The target is a ribbon-helix-helix domain-containing protein: MRTQRKRSLSIAGHRTSVSLEEPFWTGLREIAAERNLPLTALIAEIDLARAEDNLSSALRLHVLAHYRAMAGRSA

The starting binder is a nanobody: EVQLVESGGGLVQPGGSLTLSCAASGFTSPPYFMAWYRQAPGKKRELVAGIYTNGKTTYADSVKGRFTISRDNAKNSVYLQMNSLRAEDTAVYYCAAFLEDDDDDIEDEDYWGQGTLVTVSS

Predicted starting complex, target first:
């Protein structure tokens, strides 16, 4: 089991903490760079749009969906 | 203490133009990134356009060539020029400010305005 990295964020006026394995943080940074957004703006967008119960799950799923689409598997 | 106030929304016909303004107060330095998001009824809030302190911009594909974002760092204000408006641009538009780039040792904070309604209707 990989060590999760915790970050403290203020999203939509609410303080929250997000804990993810480092490869997911790397994936989020890559997605943000591709979209020319700060990481915090990408996370806020995902949080506001999410249907998942928790933010960490929504972020992991976002990273997975991104790279599946790049591999031509989600269509 | 921090406040973002949007203005400029209203009713406009297809093909028309509007300029949205966002006045930010209470910041000690210009926010690193300021952006406009929008949310149409029954849809998720989505990025429209964003601009960094150095003037670098990003746009949603659906608005490229029609919308232009700009900012005045001295006033902490951001503007969205919306041209060639379409019915699908109808939404509540929100101003957002992000203080920091990704940084492990500094609290990342985002601030949001109350929104301004843009209705594009013929």
């Amino acid at each position: 089991m990989r060590t999760q990295r915790k970050r403290s964020l203020s999203i939509a006026g609410h303080r929250t903490s997000v804990s993810l394995e480092e490869p997911f943080w790397t994936g989020l940074r890559e997605i943000a760079a591709e979209r020319n957004l700060p990481l915090t703006a990408l996370i806020a967008e995902i949080d506001l749009a999410r249907a998942e119960d928790n933010l960490s799950s929504a972020l992991r799923l976002h990273v997975l969906a991104h790279y599946r689409a790049m591999a031509g598997r989600s269509a | 203490e921090v406040q973002l106030v949007e203005s400029g929304g209203g009713l406009v016909q297809p093909g028309g133009s509007l300029t949205l303004s966002c006045a930010a107060s209470g910041f000690t330095s210009p926010p690193y990134f300021m952006a406009w998001y929008r949310q149409a009824p029954g849809k998720k809030r989505e990025l429209v356009a964003g601009i960094y302190t150095n003037g670098k911009t990003t746009y949603a594909d659906s608005v490229k060539g029609r919308f232009t974002i700009s900012r005045d760092n001295a006033k902490n204000s951001v503007y969205l020029q919306m041209n060639s408006l379409r019915a699908e641009d109808t939404a509540v538009y929100y101003c957002a400010a992000f203080l920091e780039d990704d940084d492990d040792d500094i609290e990342d904070e985002d601030y949001w305005g109350q929104g301004t309604l843009v209705t594009v209707s013929s």

The site combines a target strand, carrying Arg7, Leu9 and Ser10, with a loop and helix running from Asn36 to Leu48. The target's Arg5, Arg15 and Arg29 add positive charge. The nanobody's acidic CDR3 loop lies along the strand, while its aromatic side chains meet the loop and helix.

All structures and binding outcomes here are computed by a model rather than measured. Numbering is sequential along each chain. Mutated residues are always the binder's, and the partners they touch are the target's.

## Variant 1

What follows from glutamate in place of Asp101, arginine in place of Ile106 and leucine in place of Asp108? Asp101 grazes Pro38, Ile106 has no steady partner, and Asp108 rests against Leu9 and Thr40, pairing backbones with Ser10.

The variant is predicted to bind better and becomes the running best. Leu108 adds contact with Arg7 and backbone pairing with Ser8, while the other two touch little. Leucine probably suits the greasy Leu9 better than a carboxylate does, though its effect is not isolated.

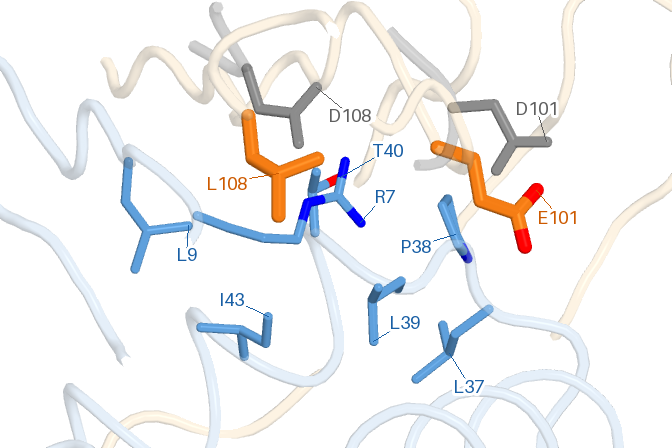
Leucine in place of Asp108 and glutamate in place of Asp101 near Arg7, Leu9 and Thr40, with old side chains gray, new ones orange and target residues blue. Throughout, dashed lines are the polar contacts of just the one model drawn; the text goes by what most predictions agree on, which may be fewer bonds.

## Variant 2

What about arginine in place of both Phe33 and Glu109, with aspartate in place of Leu108? Phe33 covers Leu37, Pro38 and Ala41, Glu109 touches Ser10, and Leu108 sits against Arg7, Leu9 and Thr40.

Binding is predicted to be far worse. The model finds no reliable pose, so contacts cannot explain why.

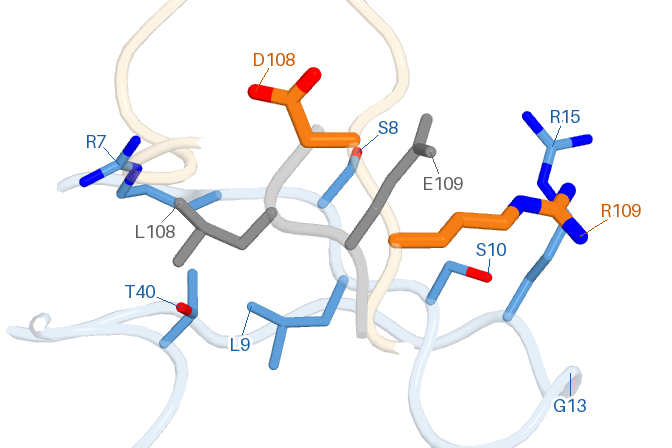
Aspartate in place of Leu108 and arginine in place of Glu109, laid onto the earlier pose near target Leu9, Ser10 and Arg15.

## Variant 3

How does glutamate in place of both Asp102 and Leu108 fare, alongside glutamine in place of Asp103? Asp102 forms a salt bridge with Arg29, Asp103 has a backbone hydrogen bond to Arg7, and Leu108 lies against Leu9.

These mutations are predicted to impair binding. Glu102 keeps the bridge, but Gln103 only brushes Arg7 and Glu108 loses leucine's packing, a plausible cost of putting charge beside a nonpolar surface.

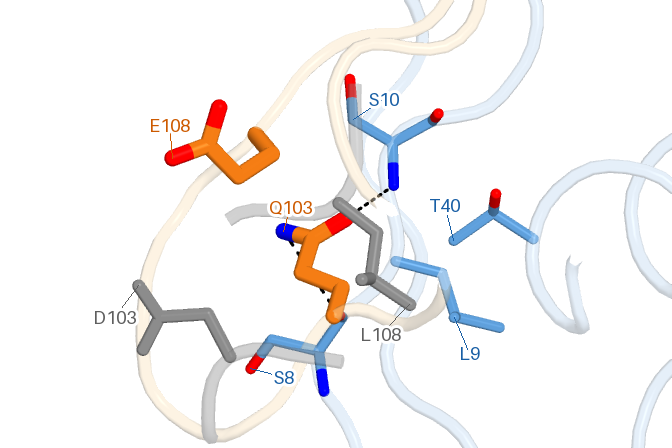
Glutamate in place of Leu108 and glutamine in place of Asp103 near target Leu9 and Ser10, with the old binder laid onto the new pose.

## Variant 4

What happens with phenylalanine in place of Tyr52, histidine in place of Phe98 and serine in place of Asp110? Tyr52 hydrogen-bonds to the Asn36 and Leu37 backbone, Phe98 touches Thr40 and Ala41, and Asp110 meets Ser10 and Ile11.

More likely to bind, by the model, this becomes the running best. Phe52 keeps its packing without those hydrogen bonds, His98 bonds to Thr40, and Ser110 bonds to the Ser10 backbone. The binder's Glu101 gains salt bridges with Arg7 and Arg29, which may contribute.

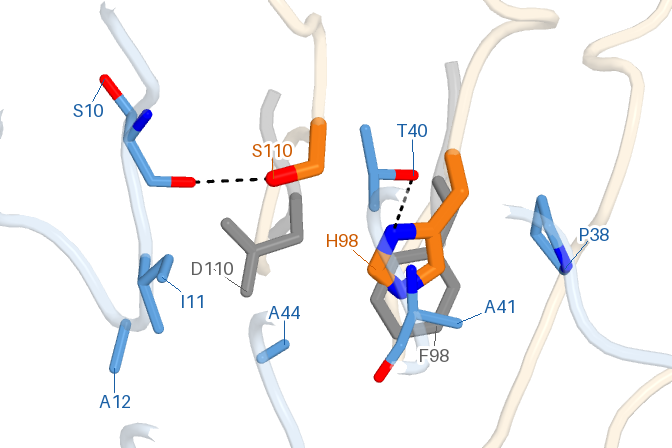
Histidine in place of Phe98 and serine in place of Asp110, near target Ser10 and Thr40.

## Variant 5

What of threonine in place of His98, glutamine in place of Asp105 and aspartate in place of Leu108? His98 touches Pro38, Thr40 and Ala41, Asp105 bonds to Arg7, and Leu108 now also reaches Trp25 and Leu39.

The variant is predicted to bind far worse. Thr98 touches only Thr40, and Gln105 has no steady partner. Asp108 gains a salt bridge with Arg7 but loses Trp25 and Leu39, suggesting that charge pairing cannot replace the lost packing.

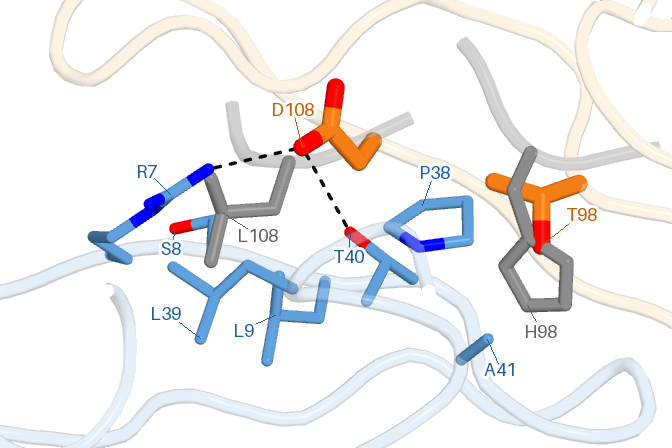
Aspartate in place of Leu108 and threonine in place of His98, near target Arg7 and Thr40.

## Variant 6

How do glutamate in place of Asp103, leucine in place of Arg106 and serine in place of Leu108 perform? Asp103 and Arg106 make backbone bonds to Arg5 and Ser8 respectively, and Leu108 covers the nonpolar patch of Leu9, Trp25 and Leu39.

By the model, binding becomes much less likely. Leu106 and Ser108 both pair backbones with Ser8, but serine leaves the patch, probably being too small and polar.

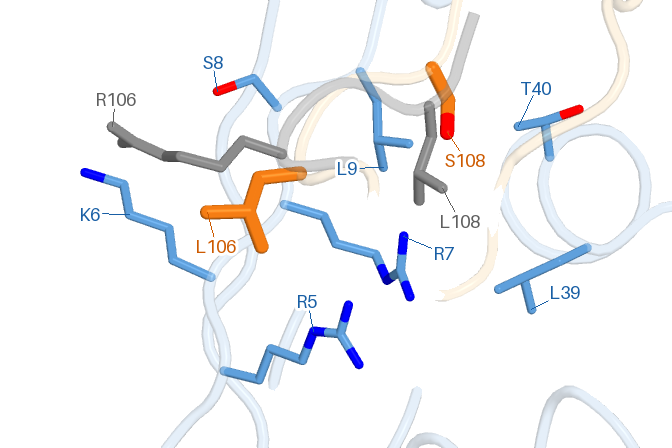
Serine in place of Leu108 and leucine in place of Arg106, near target Arg5, Ser8 and Leu9.

## Variant 7

What comes of tyrosine in place of Phe33, aspartate in place of Glu100 and leucine in place of Glu109? Phe33 meets Leu37, Pro38 and Ala41, while the glutamates touch little.

Predicted binding is worse. Tyr33 keeps the same partners, and the other two only skim the target. The binder's Glu101 and Asp102 each lose a contact with Arg7, a possible indirect cause.

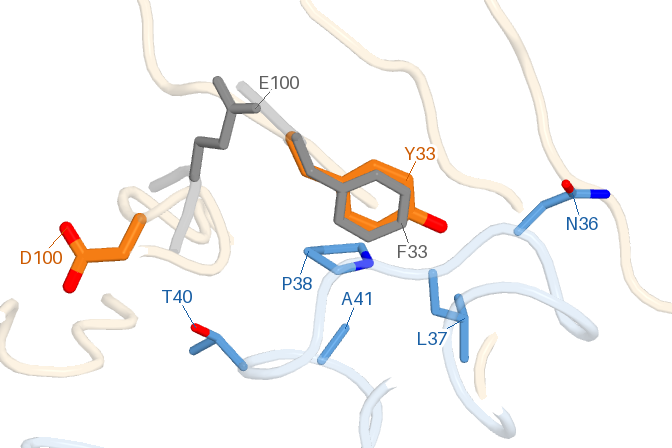
Tyrosine in place of Phe33 and aspartate in place of Glu100, near target Leu37, Pro38 and Thr40.

## Variant 8

What about leucine in place of Glu101, glutamate in place of Asp103 and aspartate in place of Leu108? Glu101 bridges Arg7 and Arg29, Asp103 bonds to Arg5, and Leu108 occupies the patch.

The combination is predicted to impair binding severely. Glu103 keeps its bond, but Leu101 cannot form salt bridges and Asp108 merely grazes Ser10. Leu101's contacts with Leu39 and Thr40 apparently fail to compensate.

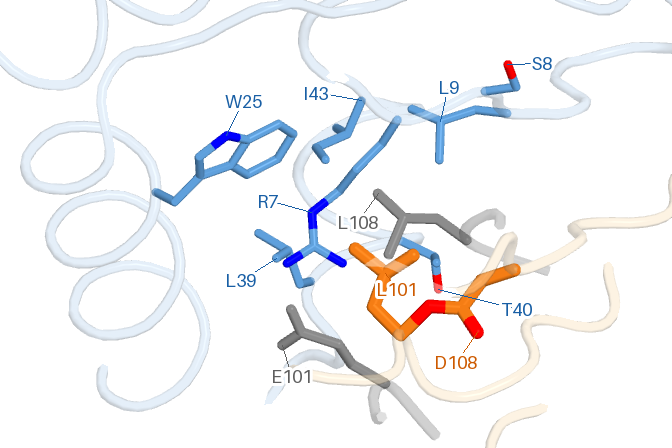
Aspartate in place of Leu108 and leucine in place of Glu101, near target Arg7, Trp25 and Leu39.

## Variant 9

And leucine in place of Glu101, glutamine in place of Asp103 and glutamate in place of Leu108? The same arginine and patch contacts are involved.

This too is predicted to bind far worse. Leu101 touches Arg7 without a bridge, and Glu108 only brushes Ser10 and Arg15. A longer acid seems no substitute for leucine.

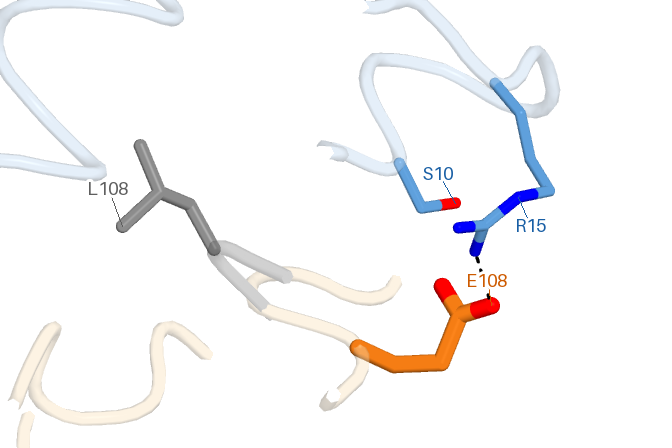
Glutamate in place of Leu108 near target Ser10 and Arg15, with the old binder laid onto the new pose.

## Variant 10

What results from threonine in place of Phe52 and tryptophan in place of both Leu108 and Ser110? Phe52 lies on the target's Asn36–Pro38 loop, Leu108 covers the patch, and Ser110 bonds to Ser10.

The model makes this far less likely to bind, and gives no dependable pose. Two bulky rings might crowd the strand, but that is conjecture.

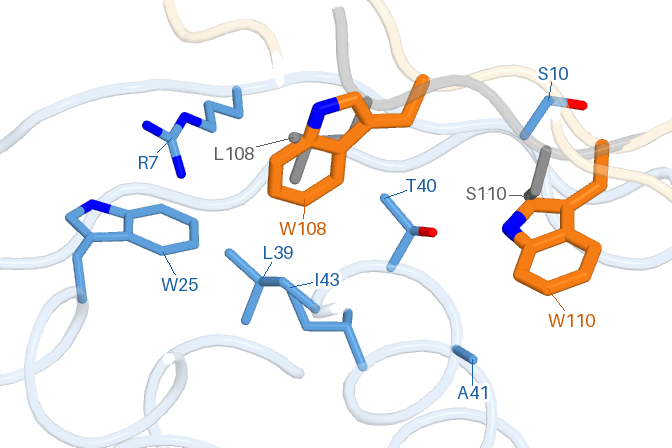
Tryptophan in place of Leu108 and Ser110, near target Ser10, Trp25 and Thr40.

## Variant 11

How do alanine in place of His98, aspartate in place of Glu101 and valine in place of Leu108 fare? The old residues engage Thr40, two arginines and the patch, respectively.

Much worse binding is predicted. Ala98 retains only Thr40, Asp101 has no steady partner, and Val108 keeps Leu9 but misses Trp25 and Leu39. All three are shorter, so reach probably matters.

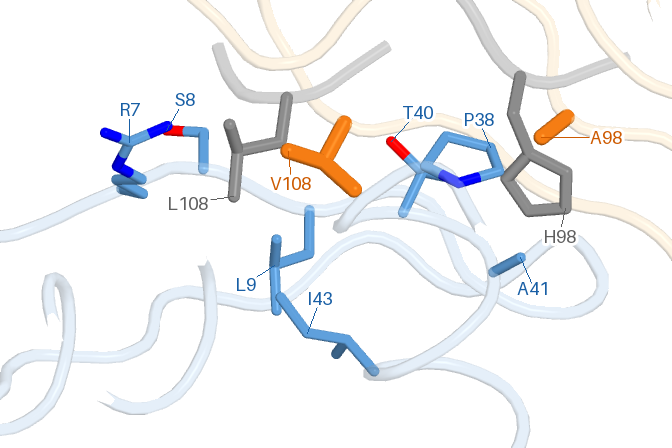
Valine in place of Leu108 and alanine in place of His98, near target Leu9 and Thr40.

## Variant 12

What about isoleucine in place of Phe52, asparagine in place of Lys56 and histidine in place of Leu99? Phe52 and Lys56 both touch Asn36, and Leu99 grazes Thr40.

The variant is predicted to bind far worse, even with Leu108 intact. Its pose is too uncertain to reveal a cause.

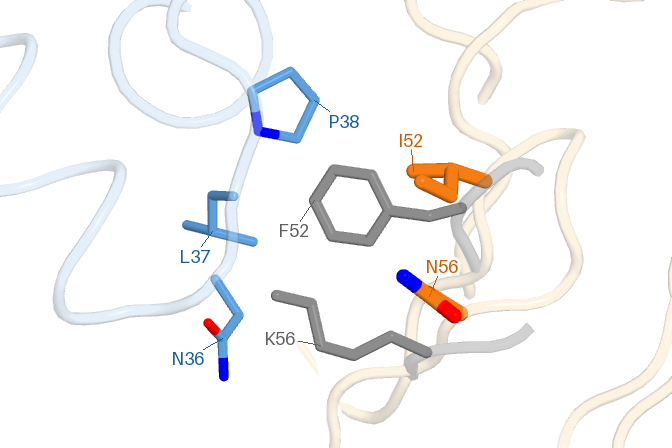
Isoleucine in place of Phe52 and asparagine in place of Lys56, near target Asn36, Leu37 and Pro38.

## Variant 13

What follows from tryptophan in place of Phe52 and aspartate in place of both Glu101 and Leu108? These residues contact the target's loop, arginines and patch, respectively.

The mutations are predicted to impair binding greatly. No trustworthy pose emerges, leaving their separate roles unresolved.

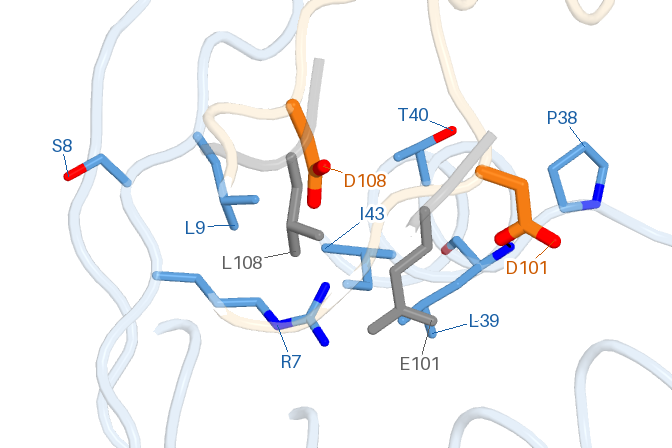
Aspartate in place of Leu108 and Glu101, near target Arg7, Leu9 and Leu39.

## Variant 14

How do glycine in place of Tyr32, tyrosine in place of Phe52 and asparagine in place of Glu109 perform? Both old rings touch Pro38, while Glu109 skims Thr40.

Binding is less likely, by the model. Tyr52 regains a hydrogen bond to Asn36 and Asn109 touches Ser10, but Gly32 loses Pro38. That loss, with fewer CDR3 contacts to Arg7, may outweigh the gains.

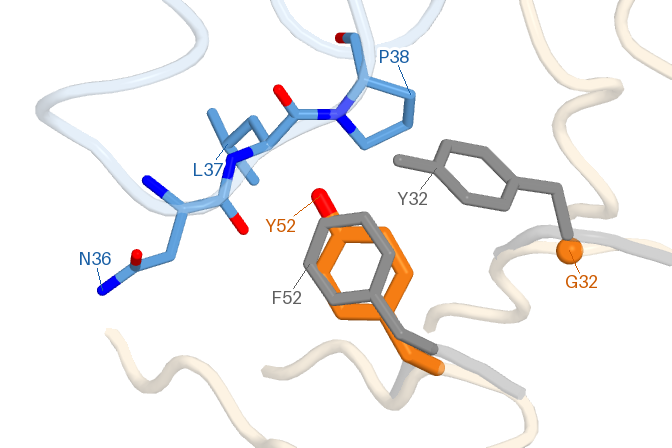
Tyrosine in place of Phe52 and glycine in place of Tyr32, near target Asn36 and Pro38.

## Variant 15

What of arginine in place of Phe52 and aspartate in place of both Glu101 and Glu107? Phe52 covers the target's loop, Glu101 bridges Arg7 and Arg29, and Glu107 bridges Arg15.

This is predicted to bind far worse. Arg52 hardly meets the loop, and neither aspartate keeps the salt bridges, perhaps because each is one carbon shorter.

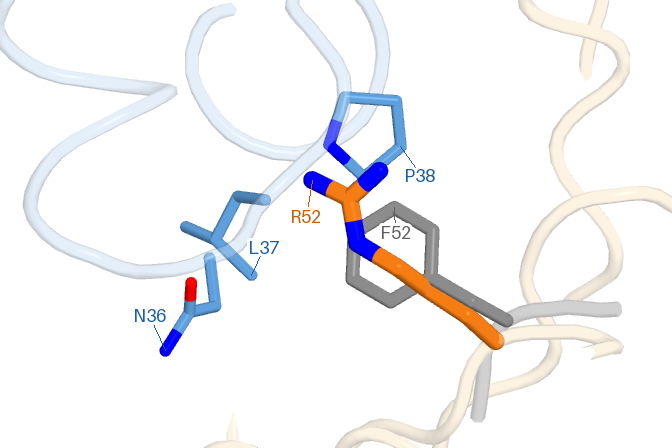
Arginine in place of Phe52, near target Asn36, Leu37 and Pro38.

## Variant 16

What happens with phenylalanine in place of both Ser29 and His98, and tyrosine in place of Phe33? Ser29 has no steady partner, while His98 and Phe33 share Pro38 and Ala41.

The mutations are predicted to improve binding, giving a new running best. Phe29 makes no steady contact, Tyr33 covers Leu37 and Pro38, and Phe98 lies along Thr40, Ala41 and Ala44. The binder's Tyr37 gains a hydrogen bond to Glu45, and its Asp102 a bridge to Arg7. A closer fit to the helix may help, but no single mutation can be credited.

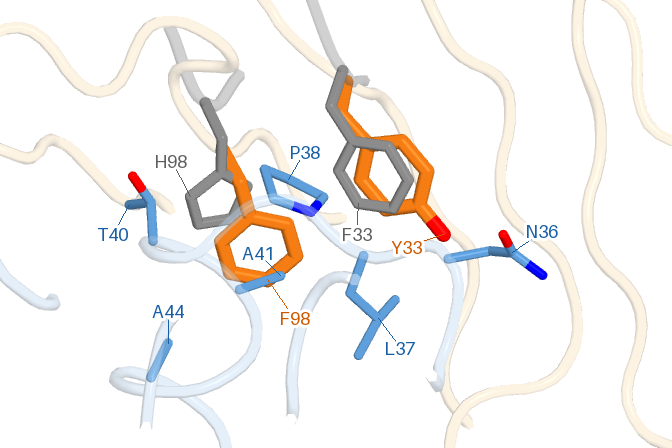
Phenylalanine in place of His98 and tyrosine in place of Phe33, near target Pro38, Ala41 and Ala44.

## What the predictions favor

Variant 16 is the overall best, carrying forward variants 1 and 4 except that Phe98 is restored. It is predicted to bind far better than the start, with moderate confidence in the interface.

Its sequence is: EVQLVESGGGLVQPGGSLTLSCAASGFTFPPYYMAWYRQAPGKKRELVAGIFTNGKTTYADSVKGRFTISRDNAKNSVYLQMNSLRAEDTAVYYCAAFLEEDDDDRELESYWGQGTLVTVSS

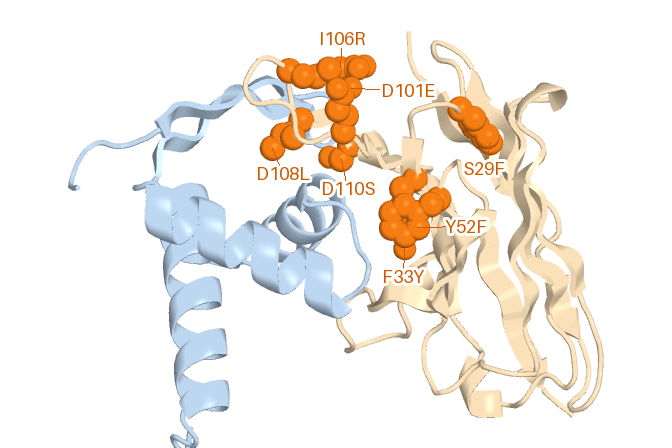
The final complex, with the target pale blue, the binder pale orange and side chains that differ from the start as orange spheres.

Mutations always come in groups here, so these preferences are inferences. The clearest is leucine at binder position 108, against target Leu9, with its backbone paired to the strand. Every variant replacing it, whether with an acid, serine, valine or tryptophan, is predicted to bind worse.

The predictions also favor aromatic rings at binder positions 33 and 52 over the target's loop, and at 98 along its helix. Phenylalanine fares best at 52, where threonine, isoleucine, tryptophan and arginine appear only in much poorer variants. Finally, they favor CDR3 acids that reach the target's arginines, as Asp102, Asp104 and Glu107 do in the final design, and they discourage shortening a glutamate that already makes a salt bridge.